Client: Which surface does this nanobody cover on its target, a chagasin domain-containing protein of the I42 proteinase inhibitor family from Flavobacteriaceae?

Consultant: It lies across strands near the target's C-terminus and the neighbouring loops. All structures here are computed, and the outcomes are judged from those models rather than measured.

Client: Here is the target: MKHLKYLAVLCLLITISSCTSGPLTETDNNTTVEYQLDSPFQIQLEGDAQGKNKWVLQSEIEPVISLTDQNTKVENNKTIYTFNFKVNTDGEKNLVLSYQTEGLESKTFQVKVIAGTMGRILEE

And the starting nanobody: QVQLQESGGGLVQAGGSLRLSCAASGSTSDILITGWYRQAPGKEREFVAGILVERLTHYADSVKGRFTISRDNAKNTVYLQMNSLKPEDTAVYYCAVVPFGSPDIVPDDPSQYKYWGQGTQVTVSS

Here is the predicted structure of the unmutated complex.
């Protein structure tokens, strides 16, 4: 059993893989998250399968954060929206996406992102 | 706590234009929606326009195509450009804010707005 070597590698992998935490989802709505500089992170949100409405990034996030890519995919009779981001500089941003409907009503995803000073690596 | 100050109201002839400003101070990074409401004498406040953060705009049907809401983030200021003004647009105009973290967004529900300005009078003569 290589448990001591694996323990050290696991701690190093957790530290290095801080950029690979799972995507933020609707359960992270209205929360605060922290990331180190150069960390990628991802938001995944669901929409209706017909694609009549869409999730759209509404906040200005640069220069602290950049949106690097976005895509959609239909799965299990729903559309999955994926937004990929990268943390670039120290700062704090309120990140807001909306699911635009035809009425005045909108569903939102809101998260405060604390960037750069000390990203948190969760050990579990 | 967000403080709001409206300006730009006044007297204008029908068909004319005005631009209202809503300058925000205090915890301005926490603004989710800025909205404009108006109240004519003897009437209830009614929604005019709203902007979600910087981009997504909403308008009452009565002003659509004539009014434009916009935001200047550097100045923490939201504008209402009012063109083709009519006597029916005569009212006190209020800006209001829904704070970040508020659930369910209904821009034309005044109960969602936590902070309100003091208002600015717009009078449109025929």
């Amino acid at each position: 059993m290589k448990h001591l070597k694996y323990l050290a590698v696991l701690c190093l992998l957790i530290t290095i893989s801080s950029c690979t935490s799972g995507p933020l989802t609707e359960t992270d709505n209205n929360t605060t998250v922290e990331y180190q500089l150069d960390s990628p992170f991802q938001i995944q949100l669901e929409g209706d399968a017909q694609g009549k409405n869409k999730w759209v990034l509404q906040s200005e996030i640069e220069p602290v954060i950049s949106l690097t890519d976005q895509n959609t995919k239909v799965e299990n009779n729903k559309t999955i929206y994926t937004f990929n981001f990268k943390v670039n500089t120290d700062g704090e941003k309120n990140l807001v996406l909306s699911y635009q409907t035809e009425g005045l009503e909108s569903k939102t995803f809101q998260v405060k992102v604390i960037a750069g000073t000390m990203g948190r690596i969760l050990e579990e | 706590q967000v403080q709001l100050q409206e300006s730009g109201g006044g007297l204008v002839q029908a068909g004319g234009s005005l631009r209202l400003s809503c300058a925000a101070s205090g915890s301005t990074s926490d603004i989710l929606i800025t909205g404009w409401y108006r109240q004519a004498p003897g009437k209830e406040r009614e929604f005019v326009a709203g902007i979600l953060v910087e981009r997504l705009t909403h308008y009452a049907d009565s002003v659509k195509g004539r009014f434009t809401i916009s935001r200047d983030n550097a100045k923490n200021t939201v504008y209402l450009q009012m063109n083709s003004l009519k006597p029916e647009d005569t009212a006190v105009y209020y800006c209001a804010v829904v704070p970040f973290g508020s659930p369910d967004i209904v821009p034309d529900d005044p109960s969602q707005y936590k902070y309100w300005g003091q208002g600015t009078q717009v009078t449109v003569s025929s």

Numbering runs sequentially along each chain, without an antibody scheme. How does the first candidate, R55M+F100Y, fare?

Consultant: Binder R55 in CDR2 grazes target L57 and Q58, while F100 in CDR3 rests against target N94, V96, Q110 and V111. The pair ranks worse than the starting parent sequence. M55 meets Q58, but Y100 keeps only N94 and V96, and the binder's framework N73 loses its hydrogen bond to target E60. Either replacement could be responsible.

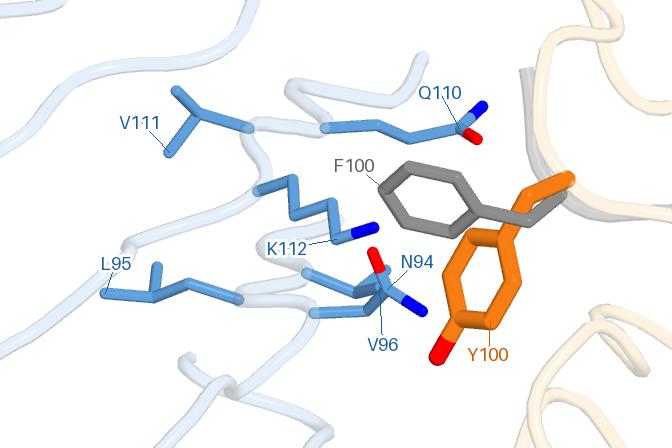
F100Y beside target N94, V96, Q110 and V111, with the old side chain gray, the new one orange and target residues blue. In every panel, a dashed line is a polar contact in that particular model; a bond that most other predictions lack is treated as absent in the text.

Client: What about V106I in CDR3?

Consultant: Binder V106 leans on target E105. Predicted affinity is essentially unchanged. Isoleucine makes the same contact, so its extra carbon seems to add nothing.

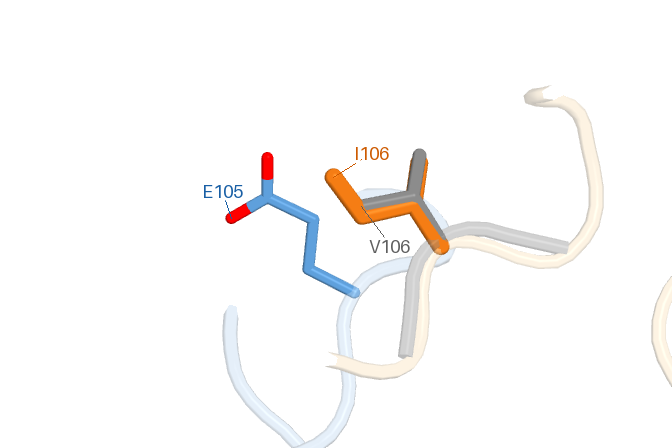
V106I next to target E105.

Client: And E54Y+R55V in CDR2?

Consultant: Binder E54 lies against target E60 and hydrogen-bonds to its backbone, despite their like charges; R55 skims target L57 and Q58. This candidate is predicted to destabilize the complex. Y54 touches S59 and E60 without that bond, and V55 hardly reaches Q58. The missing bond may matter, though the two effects cannot be separated.

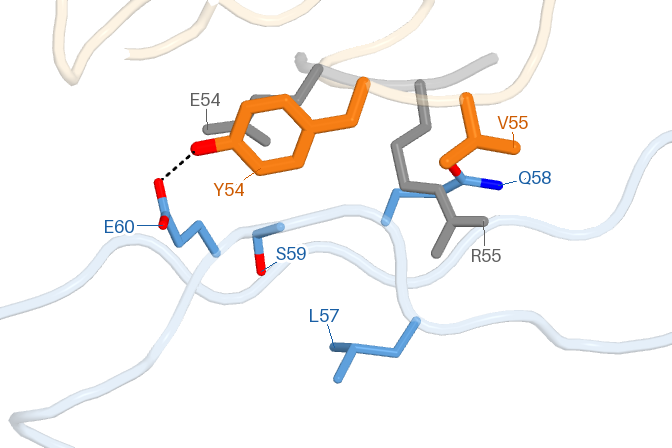
E54Y+R55V with target L57, Q58, S59 and E60.

Client: What does F100L do?

Consultant: It replaces the binder ring that covers target N94, V96, Q110 and V111, and is predicted to be tolerated. L100 retains only N94, and binder L56 leaves target Q100. The aromatic ring appears dispensable, although leucine earns no place in the parent sequence.

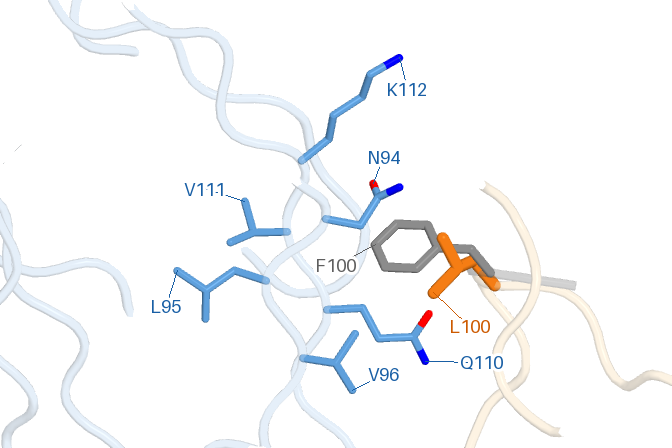
F100L near target N94, V96, Q110 and V111.

Client: How about reversing a charge with E54K?

Consultant: Binder E54 sits close to the equally negative target E60, bonded to its backbone. With lysine, predicted affinity is lower. K54 forms a salt bridge with E60 but gives up the backbone bond. Perhaps the new charge pair, competing with water, cannot repay the loss of glutamate's fit.

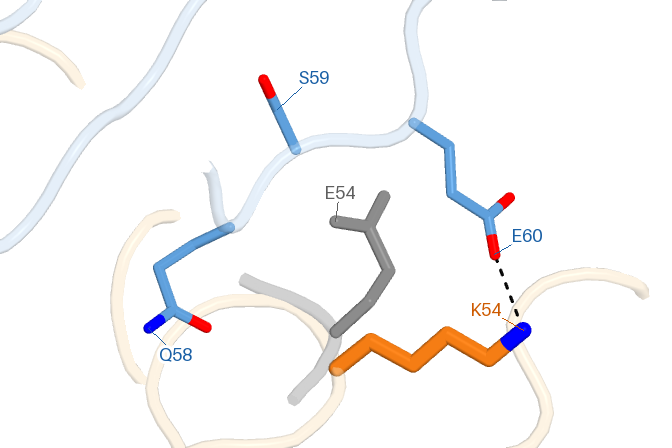
E54K alongside target Q58, S59 and E60.

Client: And Y59F?

Consultant: Binder Y59 in CDR2 only brushes target L104. The candidate ranks level with the parent sequence. Phenylalanine is just as peripheral, suggesting the hydroxyl does little for the interface.

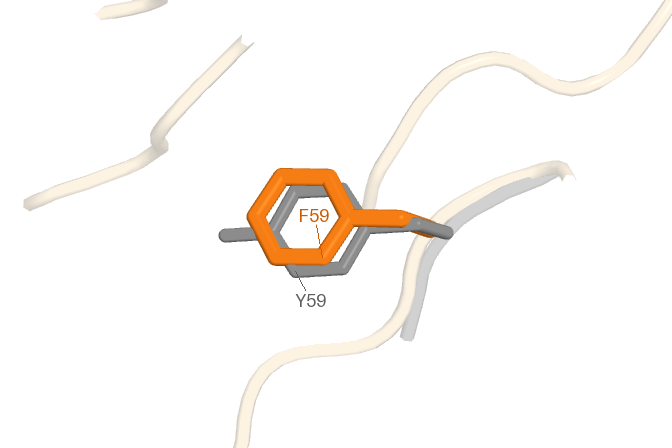
Y59F, with no target residue close enough to be drawn.

Client: What happens with V53Q+S102Q?

Consultant: Binder V53 in CDR2 contacts target S59 and V96, and S102 in CDR3 has a backbone hydrogen bond to target Q110. The pair is predicted to be advantageous and becomes the parent sequence.

Both glutamines preserve those contacts. Binder P103 gains backbone hydrogen bonding with target T108, and binder L56 settles against target Q58, while binder N73 loses target E60 and binder F100 loses target V96. The loops may be better seated, but neither replacement can be credited alone.

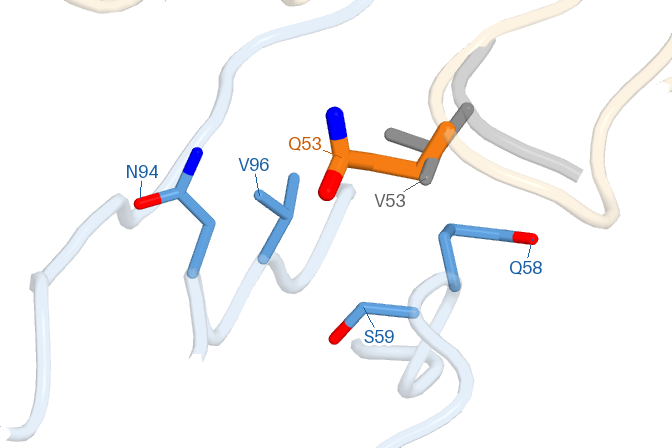
V53Q among target Q58, S59, N94 and V96.

Client: How does L56R fare on that parent sequence?

Consultant: Binder L56 in CDR2 nestles against target Q58 and makes a backbone hydrogen bond to it. The replacement is predicted to be severely damaging. No reliable bound arrangement emerges, so I can only infer that a long, charged side chain suits this spot poorly.

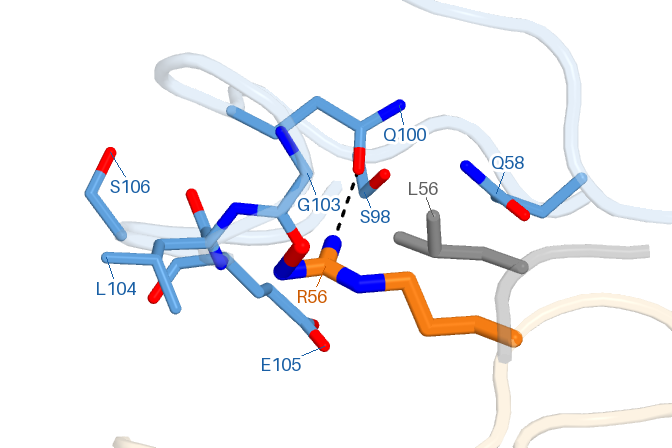
L56R near target Q58, S98, Q100 and L104.

Client: And L56Y+V106Y?

Consultant: Binder L56 holds target Q58, and binder V106 touches target E105. This candidate ranks far worse. Y56 reaches target Q58 and Q100, and Y106 adds a hydrogen bond to E105. However, the backbone bond at binder position 56 disappears, binder L52 and R55 leave Q58, and binder E54 loses its bond to target E60. Added bulk may displace CDR2, though either tyrosine could contribute.

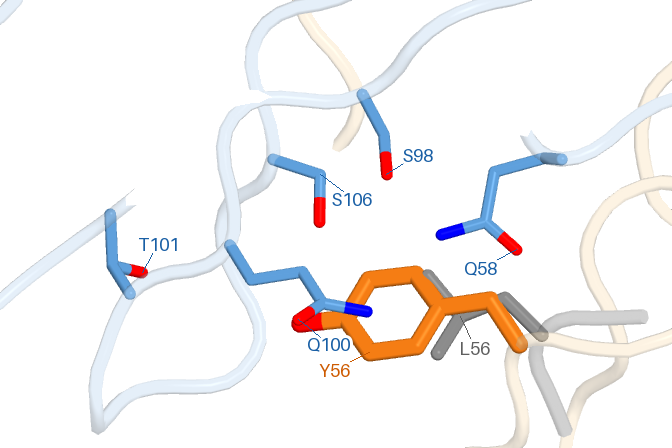
L56Y near target Q58, S98 and Q100.

Client: What about L56R+Q102S?

Consultant: Binder L56 and Q102 make backbone hydrogen bonds to target Q58 and Q110, respectively. Predicted affinity is much lower, and the model cannot place the binder with confidence. L56R does this alone, so we learn little about restoring serine.

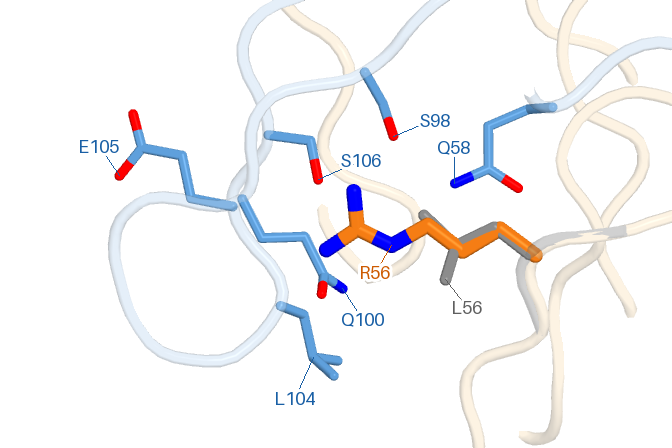
L56R laid onto the earlier design's pose, near target Q58, S98, Q100 and L104.

Client: Does H58N change anything?

Consultant: Binder H58 in CDR2 lies against target L104. Asparagine is predicted to be tolerated, and the parent sequence stays. N58 keeps that contact, and binder F100 regains target V96. Binder E54 and L56 lose their bonds to target E60 and Q58 at no evident cost, a warning against explaining outcomes by any single bond.

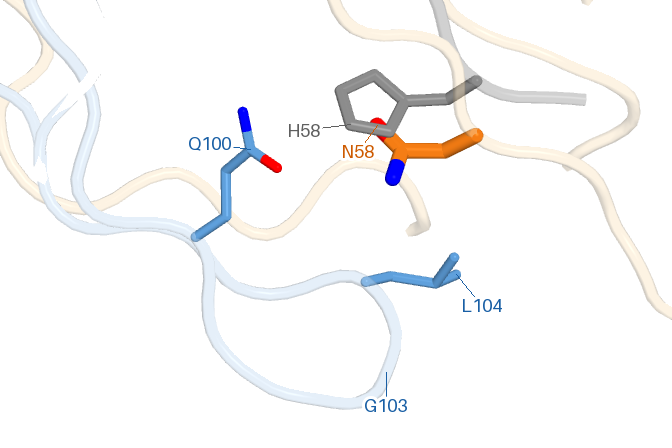
H58N with target Q100, G103 and L104.

Client: And L32P in CDR1?

Consultant: Binder L32 sits against target V96 and Q110. Proline is predicted to destabilize the complex greatly, leaving no trustworthy docking. It shortens the hydrophobic side chain and constrains the backbone, either of which might spoil the fit.

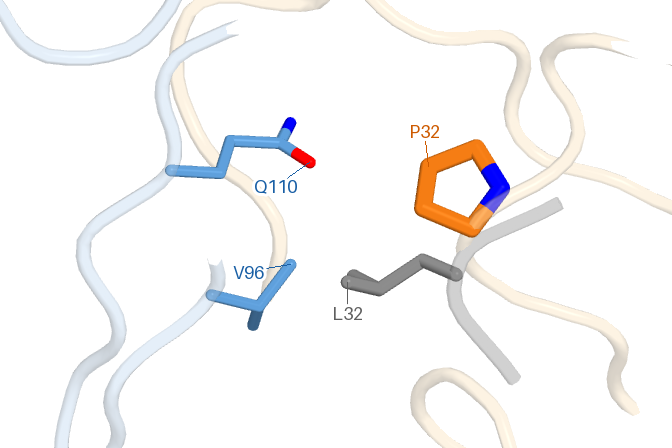
L32P facing target V96 and Q110.

Client: What does D104I do in CDR3?

Consultant: Binder D104 makes only glancing contact with target S106 and K107. Predicted affinity is higher, so this replacement joins the parent sequence. I104 rests against target E105, binder E54 gains a backbone-to-backbone bond with target Q58, and binder F100 recovers target V96. Isoleucine plausibly covers the nonpolar stem of E105 while removing a negative charge from its vicinity.

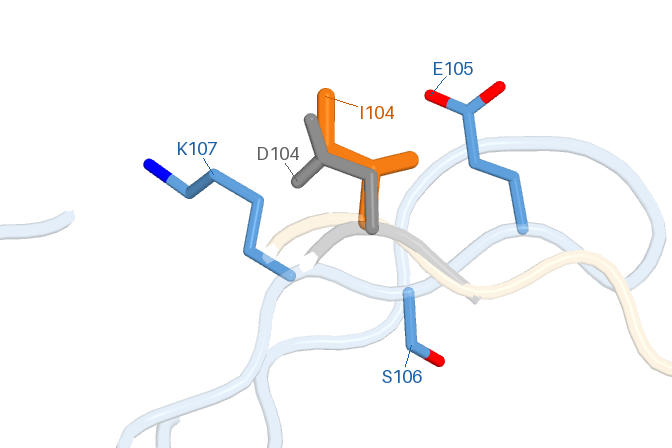
D104I beside target E105, S106 and K107.

Client: How does V106I fare with I104 present?

Consultant: Binder V106 still touches target E105. The candidate ranks about the same and is not kept. I106 reproduces the contact, so either branched side chain seems adequate.

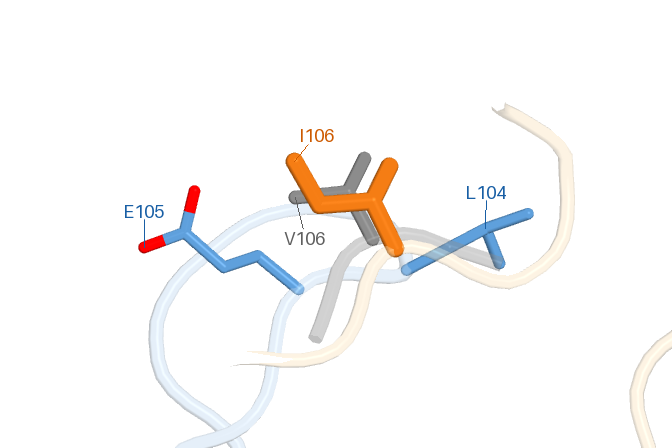
V106I beside target L104 and E105.

Client: And L56R in this background?

Consultant: Binder L56 still has its side-chain contact and backbone bond with target Q58. Arginine again ranks far worse, with no dependable model of the complex. Together with the tyrosine candidate, this suggests the position favors leucine over larger, more polar residues.

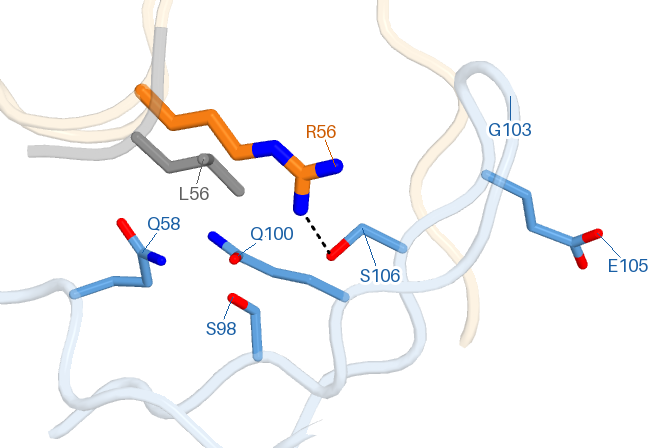
L56R near target Q58, S98, Q100 and S106.

Client: What about G101I in CDR3?

Consultant: Binder G101 hydrogen-bonds through its backbone to target Q110. The replacement is predicted to be highly damaging, and the binder's placement becomes uncertain. Glycine may allow a close approach or a backbone bend that bulky isoleucine cannot.

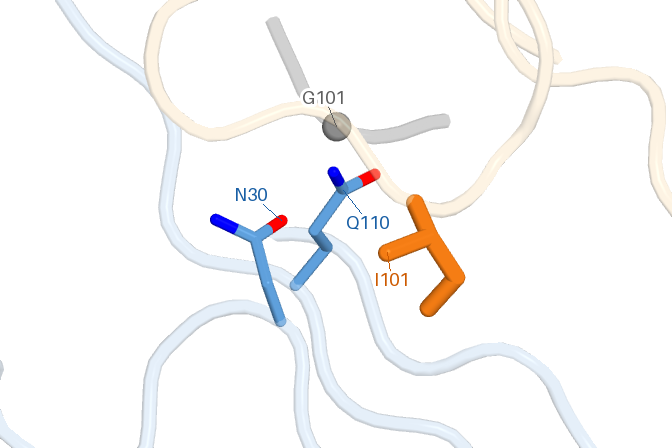
G101I near target N30 and Q110.

Client: And R55S alone?

Consultant: In the current parent sequence, binder R55 bonds to the backbone of target L57 and lies along target Q58. Serine lowers predicted affinity. S55 hydrogen-bonds to Q58, including its backbone, but the L57 bond goes, as do the bonds from binder Q53 to target S59 and binder E54 to Q58. Arginine's reach may help position the loop, which would also fit the methionine and valine candidates.

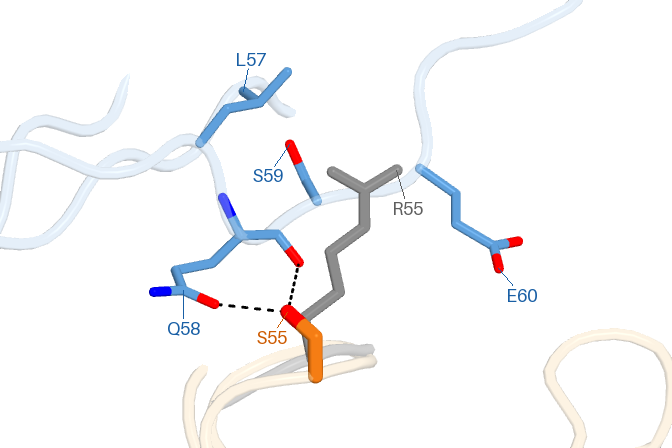
R55S with target L57, Q58, S59 and E60.

Client: How does F100M fare?

Consultant: Binder F100 now contacts target N94, V96 and Q110. Methionine is predicted to stabilize the complex and is carried forward. M100 touches the same residues, so the contacts alone do not explain the gain. Its flexible chain may fit more comfortably than a ring or branched leucine, though leucine appears only in an earlier parent sequence.

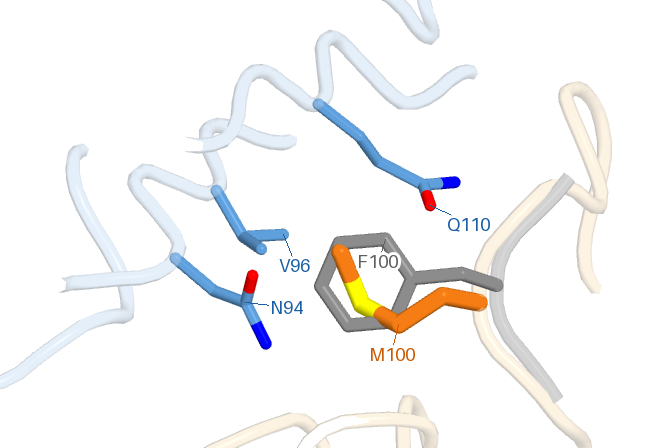
F100M against target N94, V96 and Q110.

Client: Which design is best overall?

Consultant: The one carrying V53Q+F100M+S102Q+D104I. It ranks far better than the start, and its predicted interface is confident.

Its sequence is: QVQLQESGGGLVQAGGSLRLSCAASGSTSDILITGWYRQAPGKEREFVAGILQERLTHYADSVKGRFTISRDNAKNTVYLQMNSLKPEDTAVYYCAVVPMGQPIIVPDDPSQYKYWGQGTQVTVSS

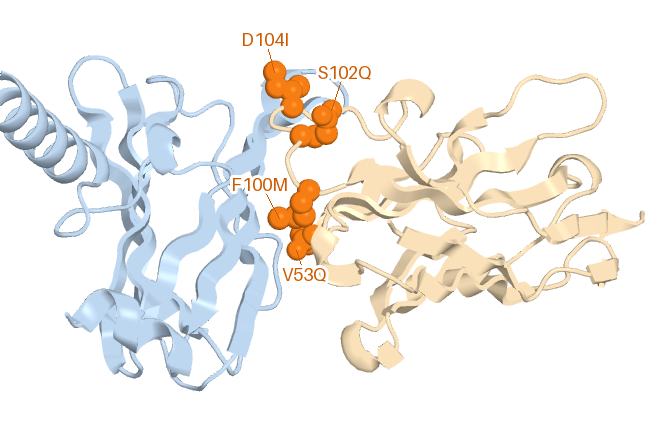
The whole final complex, with the target pale blue, the binder pale orange and the side chains that differ from the start as orange spheres.

Client: So what does this target want from a binder?

Consultant: The predictions favor a CDR3 backbone that hydrogen-bonds along target S106, T108 and Q110, using binder G101, Q102, P103 and I105. Around target V96 and Q110, they favor hydrophobic cover from binder L32 and M100. Beside target E105, they prefer isoleucine to aspartate at binder position 104 and accept valine or isoleucine at 106. Binder H58, P107 and D108 surround target L104, with asparagine tolerated at 58.

For the target loop from L57 to E60, the predictions favor binder E54 and R55 for their hydrogen bonding, L56 against target Q58, and Q53, whose benefit is seen only together with Q102. They argue against proline at binder position 32, lysine at 54, serine at 55, arginine at 56 and isoleucine at 101, and against paired tyrosines at 56 and 106. Here a new salt bridge or hydrogen bond seems a poor trade if it disturbs how the loops sit.